Mutations in a nanobody directed at a LysR family regulator

The target is a LysR family transcriptional regulator from Marinilabiliales, or possibly one domain of it. The site is a largely helical surface, with a charged end leading into a hydrophobic strip bordered by polar side chains.

Target sequence: MTEVELHIHVNKDGKLLVTPERIHLLRLIEETGSLLTASKQVGVSYNKAWKMIDAMNSISSSPVVSKQRGGSGGGGAVVTDFGRLILDEYAVMEKVVSQFTQKFNAEINM

Starting nanobody (VHH) sequence: QVQLVESGGGVVQAGGSLRLSCAASGSGAIILAMAWYRQAPGNVRRLVAAIITMNNDLNYEDSVRGRFTISRDNAENTVSLQMNSLKPEDTAIYYCNVLFLKPGSTVFRRSWGQGTQVTVSS

This is the structural model for those sequences.
Amino acid sequence: MTEVELHIHVNKDGKLLVTPERIHLLRLIEETGSLLTASKQVGVSYNKAWKMIDAMNSISSSPVVSKQRGGSGGGGAVVTDFGRLILDEYAVMEKVVSQFTQKFNAEINM
Amino acid sequence: QVQLVESGGGVVQAGGSLRLSCAASGSGAIILAMAWYRQAPGNVRRLVAAIITMNNDLNYEDSVRGRFTISRDNAENTVSLQMNSLKPEDTAIYYCNVLFLKPGSTVFRRSWGQGTQVTVSS
């Protein structure tokens, strides 16, 4: 079966700020309150999850995730209010992209 | 560029209603989504409601669902927000937002309005 996949990357000042993997991590941090649990569900190492957070925080104009040592589940991580704005804006783009993907897959003959 | 002008804000008593309107203007843009965000004092902007132009799919923040209604006018370049049963917590600057493409581009672009104040007094 031939399928089109569309992925959203958000660049800020030429640097990669947001990817589908980073959005997935943010949502799971918000849901679970635990970076360790979120990293396992995303399927990345704990160290990689911290590097993803560090990258987002360094590129964005405000912290996306606040770090907190010693939280339950392997270190506290909290999505900030700015992180929630990123999630809001990304969700609108996801809906648009989903509609394009459905349209392309209905017409593809490869 | 798409220029956005919001209108309809003001001061209203709790339980009252307001209707916000946003007119999009500019050259040849393909509007993909239209949305309202709000920014309460000391906070960042947060999504209130969105409409996806391809199939009129709607999205609402939980706290406004059932009270607010987003809609587009027949012209497709005007979006409105009917706000009923207003609460003091709805006090904010409300911003119109559009997601769009220029013809021939695959890069999503966004425009923001300058904002319109809504104040709900108890």

All structures and binding outcomes here are predicted rather than measured. Residues are numbered sequentially along each chain, not by an antibody scheme.

In the starting model, the nanobody's Arg46 and Arg110 form salt bridges with target Asp88 and Glu89, respectively, and its three CDR loops cover the strip containing target Met93, Val96 and Phe100. Each trial is built on and compared with the reference, the best design so far.

Trial 1, M54L in CDR2, scores level with the starting design, which remains the reference. Leucine lies against target Gln99 and Phe100 just as methionine does, suggesting that either hydrophobic side chain can cover this patch.

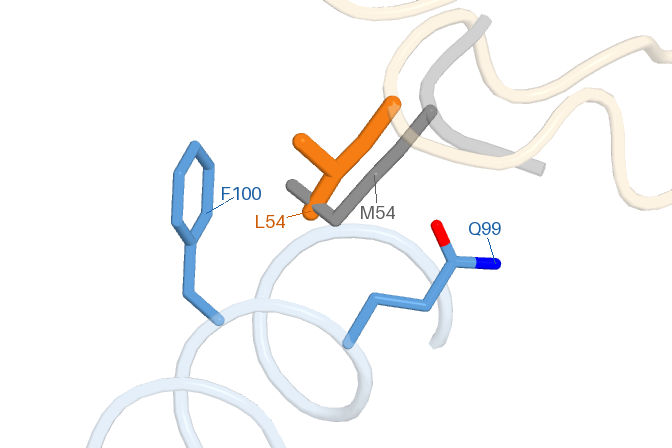
M54L, with the old side chain in gray, the new one in orange, and target Gln99 and Phe100 in blue. Each close-up shows one of several predicted models, with close polar atoms joined by dashes; the text follows the consensus of the predictions, so the two can differ.

In trial 2, I52M in CDR2 is predicted to be severely damaging. Isoleucine rests on target Lys95 and Val96, whereas the methionine variant cannot be placed reliably. A compact, branched side chain may fit here better than a long, flexible one.

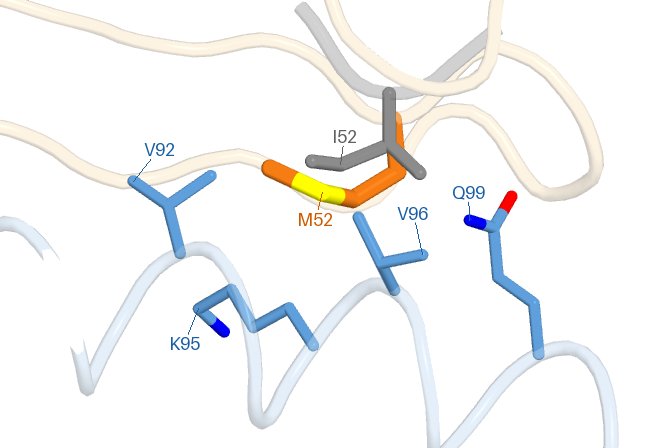
I52M beside target Val92, Lys95, Val96 and Gln99.

Trial 3, L32D/L99M/F108A/R110K, scores below the reference. In CDR1, Asp32 keeps contact with target Val96 but loses Phe100. In CDR3, Met99 trades target Val96 for Val92 while retaining Met93, Ala108 gives up target Met93 and Val97, and Lys110 preserves the salt bridge. Reduced hydrophobic coverage is a plausible cause, although nanobody Leu101 now reaches target Val96.

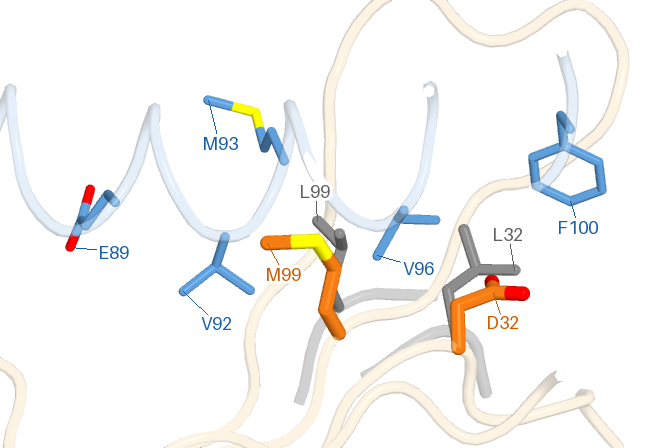
L99M and L32D with target Glu89, Val92, Met93, Val96 and Phe100.

A50D/N59D/L99I/F108H, in trial 4, is inferior by the score. In the reference, Ala50 grazes target Val92, Asn59 meets target Lys95, and Leu99 and Phe108 share target Met93. The variant yields no dependable complex. Added charge and polarity near the hydrophobic strip may be unfavorable, but no single mutation can be blamed.

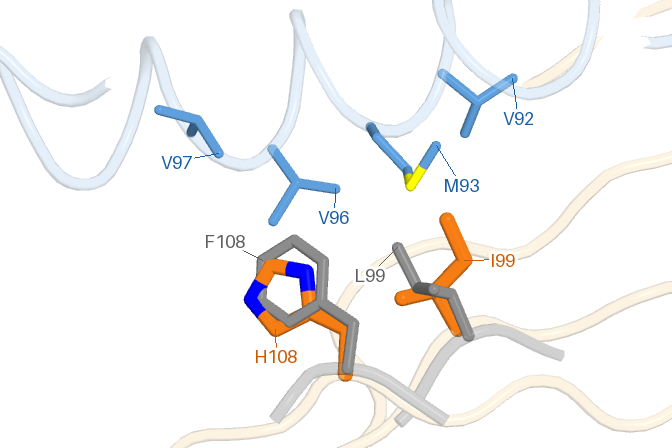
L99I and F108H with target Val92, Met93, Val96 and Val97.

Trial 5, L32I, scores far below the reference. Leucine spans target Val96 and Phe100, and with isoleucine the binding geometry becomes uncertain. Because the two are isomers, shape appears to matter at this CDR1 position beyond hydrophobicity alone.

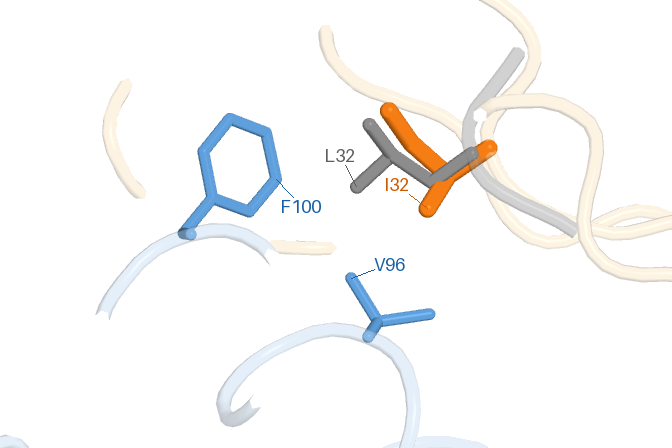
L32I beside target Val96 and Phe100.

Trial 6 combines L32M/A50K/I52L/N59T and is predicted to be highly damaging. The original CDR1 and CDR2 residues together touch target Val92, Lys95, Val96 and Phe100, while the variant has no trustworthy placement. Reshaped hydrophobic contacts or a lysine crowding target Val92 could contribute.

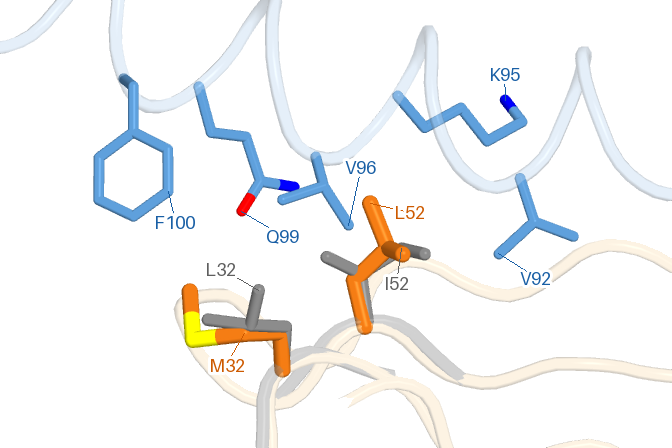
I52L and L32M, overlaid on the earlier design's pose, with target Val92, Lys95, Val96, Gln99 and Phe100.

In trial 7, N55Y in CDR2 is superior by the score and enters the reference. Asparagine's hydrogen bond to target Gln99 gives way to tyrosine packing against the same residue, and nanobody Met54 gains contact with target Lys103. The broad ring may help seat the loop along the helix.

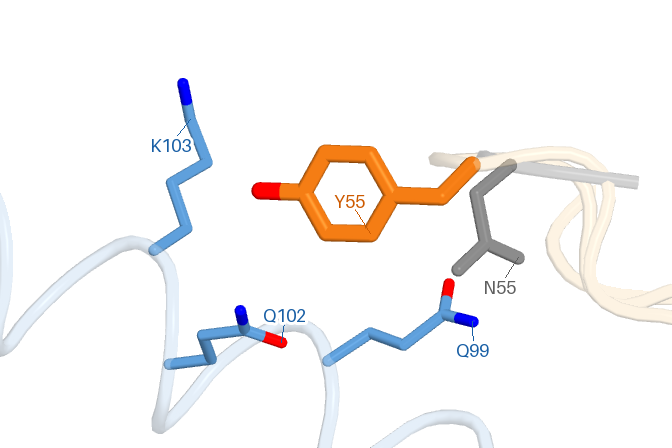
N55Y near target Gln99, Gln102 and Lys103.

Trial 8, F108M in CDR3, is predicted to be advantageous and is carried forward. Phenylalanine contacts target Met93 and Val97, and methionine keeps only the first of these. A flexible chain might settle more comfortably here, but the contacts alone do not explain the gain.

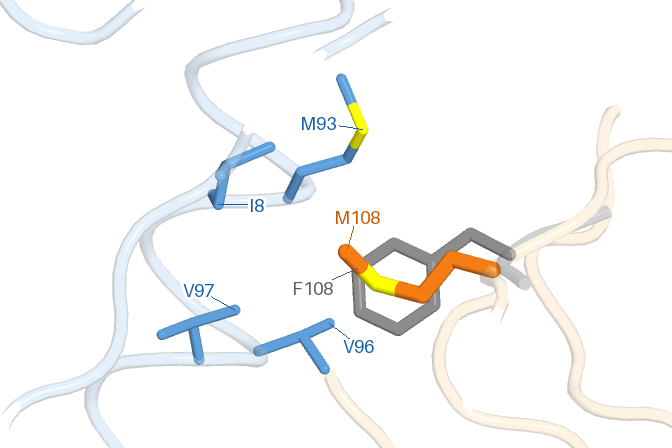
F108M among target Ile8, Met93, Val96 and Val97.

D57E, in trial 9, is predicted to be tolerated, leaving the reference unchanged. The CDR2 aspartate scarcely reaches target Gln99, whereas the longer glutamate hydrogen-bonds to it. Nanobody Tyr55 adds a backbone hydrogen bond to that glutamine, and nanobody Asn59 a hydrogen bond to target Lys95. Such bonds may do little more than replace those made with water.

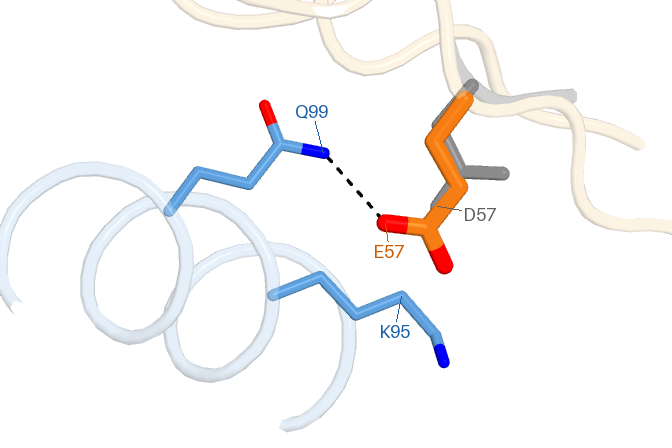
D57E with target Lys95 and Gln99.

Trial 10 repeats M54L on the present reference and scores about the same, so it is not retained. Leucine preserves methionine's contacts with target Gln99, Phe100 and Lys103. A new hydrogen bond from nanobody Asp57 to target Gln99 brings no evident benefit.

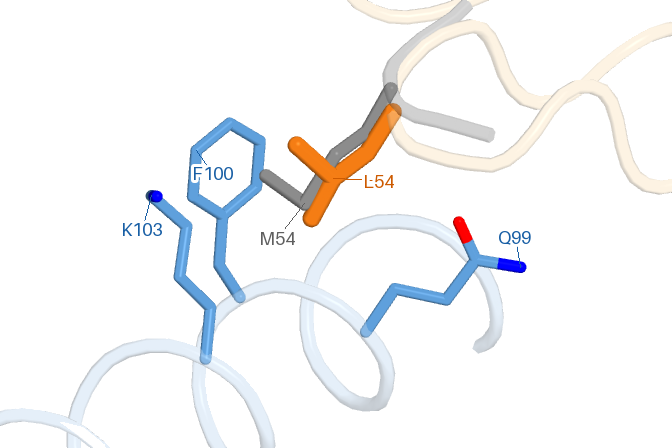
M54L beside target Gln99, Phe100 and Lys103.

Trial 11, M54G, is far inferior by the score. Without a side chain, the position loses its hold on target Gln99, Phe100 and Lys103, and a new salt bridge between nanobody Asp57 and target Lys95 does not compensate. Given the tolerance of leucine, this points to a need for hydrophobic bulk, though glycine may also loosen the loop.

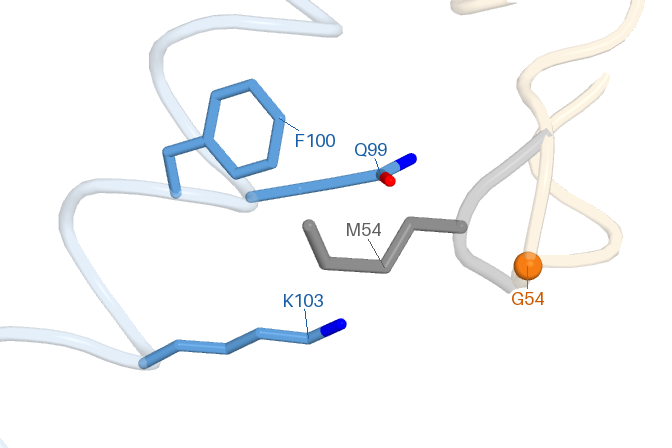
M54G beside target Gln99, Phe100 and Lys103.

In trial 12, M54L/Y55D/P103R/R110K scores below the reference. Leu54 retains target Gln99 but loses Phe100 and Lys103, while Asp55 both touches and hydrogen-bonds to the glutamine. Nanobody position 103 makes no lasting contact before or after, Lys110 keeps the bridge to target Glu89, and Asn59 gains a hydrogen bond to target Lys95. Thinner CDR2 packing may be responsible, although M54L alone does not cause it.

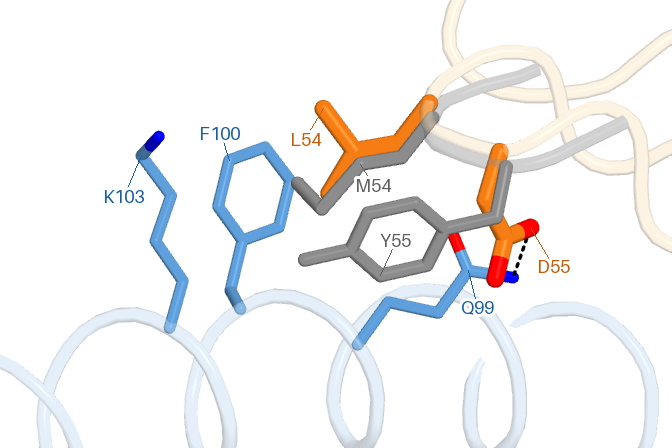
M54L and Y55D with target Gln99, Phe100 and Lys103.

Trial 13, L99G, is predicted to be severely damaging. This CDR3 leucine sits against target Met93, and its removal leaves the complex poorly defined. The side chain probably supplies hydrophobic contact, support for the loop, or both.

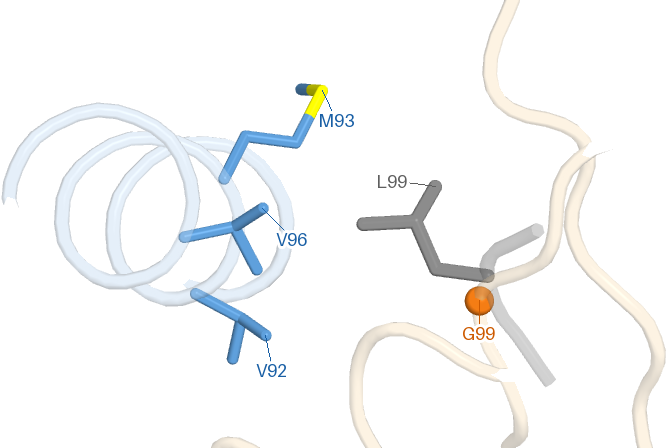
L99G near target Val92, Met93 and Val96.

With D57Y, trial 14 is inferior by the score. Aspartate's marginal contact with target Gln99 is replaced by a ring lying against target Lys95. The added packing does not account for the decline; losing an acidic group near that lysine is one possibility.

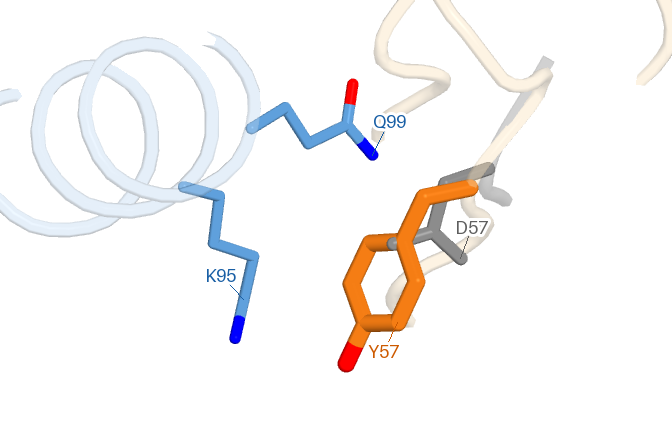
D57Y with target Lys95 and Gln99.

Trial 15, L32F/A50I/L99P/R110L, scores far below the reference. No reliable arrangement emerges to replace the original contacts with target Glu89, Val92, Met93, Val96 and Phe100. Larger side chains at nanobody positions 32 and 50, a backbone-constraining proline and the loss of a salt-bridging arginine could each contribute.

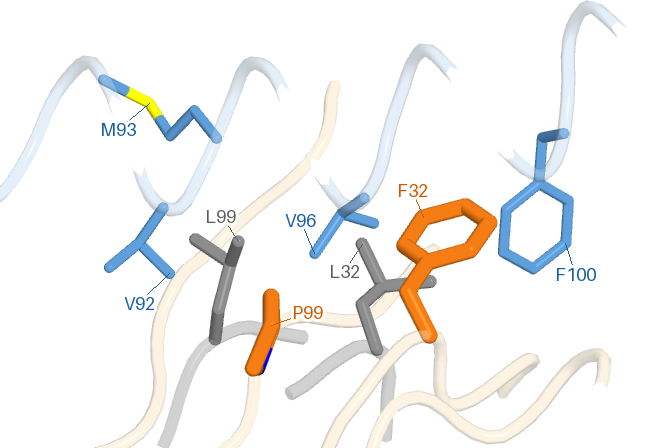
L32F and L99P with target Val92, Met93, Val96 and Phe100.

In trial 16, M54L/Y55D/L101R/R110S is predicted to be tolerated but is not adopted. Leu54 holds target Gln99 and Phe100 without Lys103, Asp55 stays against the glutamine, and position 101 still has no steady contact. Nanobody Ile52 loses target Gln99, while Asn59 gains a hydrogen bond to target Lys95. Ser110 only brushes target Glu89, so that salt bridge seems dispensable in this combination.

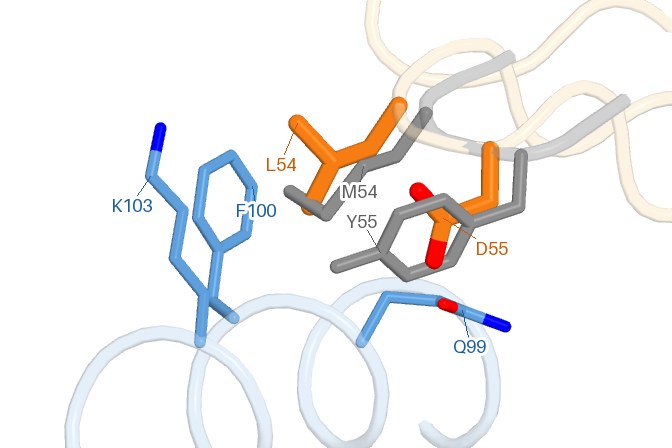
M54L and Y55D beside target Gln99, Phe100 and Lys103.

Trial 17, T53V/M54L/D57E/T106L, scores above the reference and replaces it. Leu54 maintains contact with target Gln99, Phe100 and Lys103, and the hydrogen bonds of trial 9 return, linking nanobody Glu57 and Tyr55 to target Gln99 and nanobody Asn59 to target Lys95. Positions 53 in CDR2 and 106 in CDR3 make no persistent contact before or after. Since M54L and D57E are each neutral alone, the gain may reflect their pairing or an indirect effect of replacing the threonines.

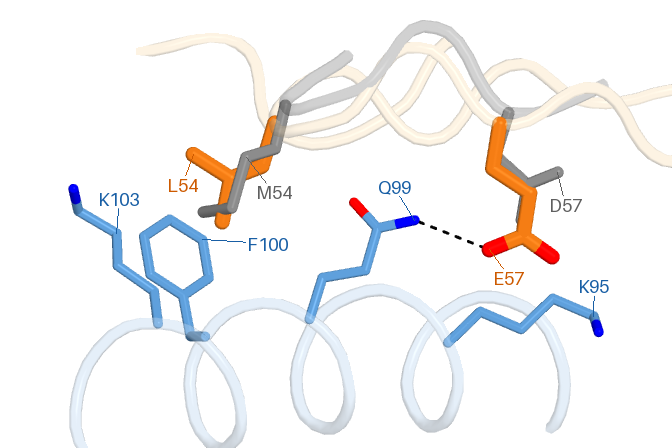
M54L and D57E with target Lys95, Gln99, Phe100 and Lys103.

The best design overall carries T53V/M54L/N55Y/D57E/T106L/F108M. It scores far above the starting nanobody, and its interface is predicted with confidence.

Final sequence: QVQLVESGGGVVQAGGSLRLSCAASGSGAIILAMAWYRQAPGNVRRLVAAIIVLYNELNYEDSVRGRFTISRDNAENTVSLQMNSLKPEDTAIYYCNVLFLKPGSLVMRRSWGQGTQVTVSS

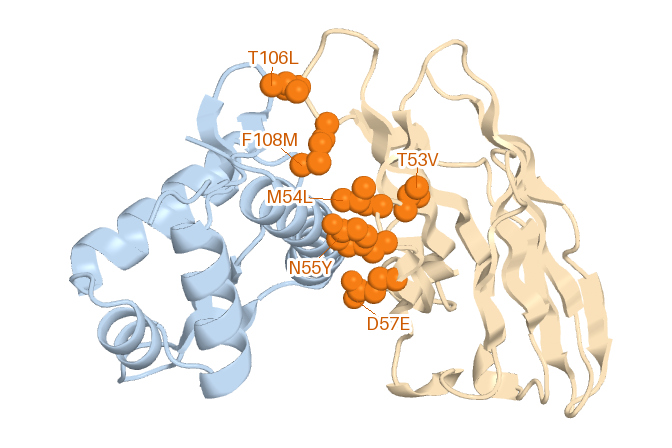
The final complex, with the target in pale blue, the nanobody in pale orange, and side chains that differ from the start as orange spheres.

The predictions favor a binder that covers the target's hydrophobic strip with well-fitted nonpolar side chains: Leu32 on target Val96 and Phe100, Ile52 on target Lys95 and Val96, leucine or methionine at position 54 on target Phe100, and Leu99 on target Met93. Methionine is preferred to phenylalanine at position 108, where it meets target Ile8 and Met93 in the final model. Along the polar border, around target Gln99, tyrosine is favored over asparagine at position 55, and an acidic residue over tyrosine at 57. Framework residues Tyr37, Val44, Arg46, Leu47 and Trp112 cover the charged end, but their preferences are untested. Beside them, Arg110 pairs with target Glu89, though serine is tolerated in one combination.

The predictions disfavor glycine at nanobody positions 54 and 99, even the conservative-looking L32I and I52M, and combinations that rework several contacts at the center of the strip. Extra hydrogen bonds alone bring no clear predicted gain, so preserving the hydrophobic fit comes first.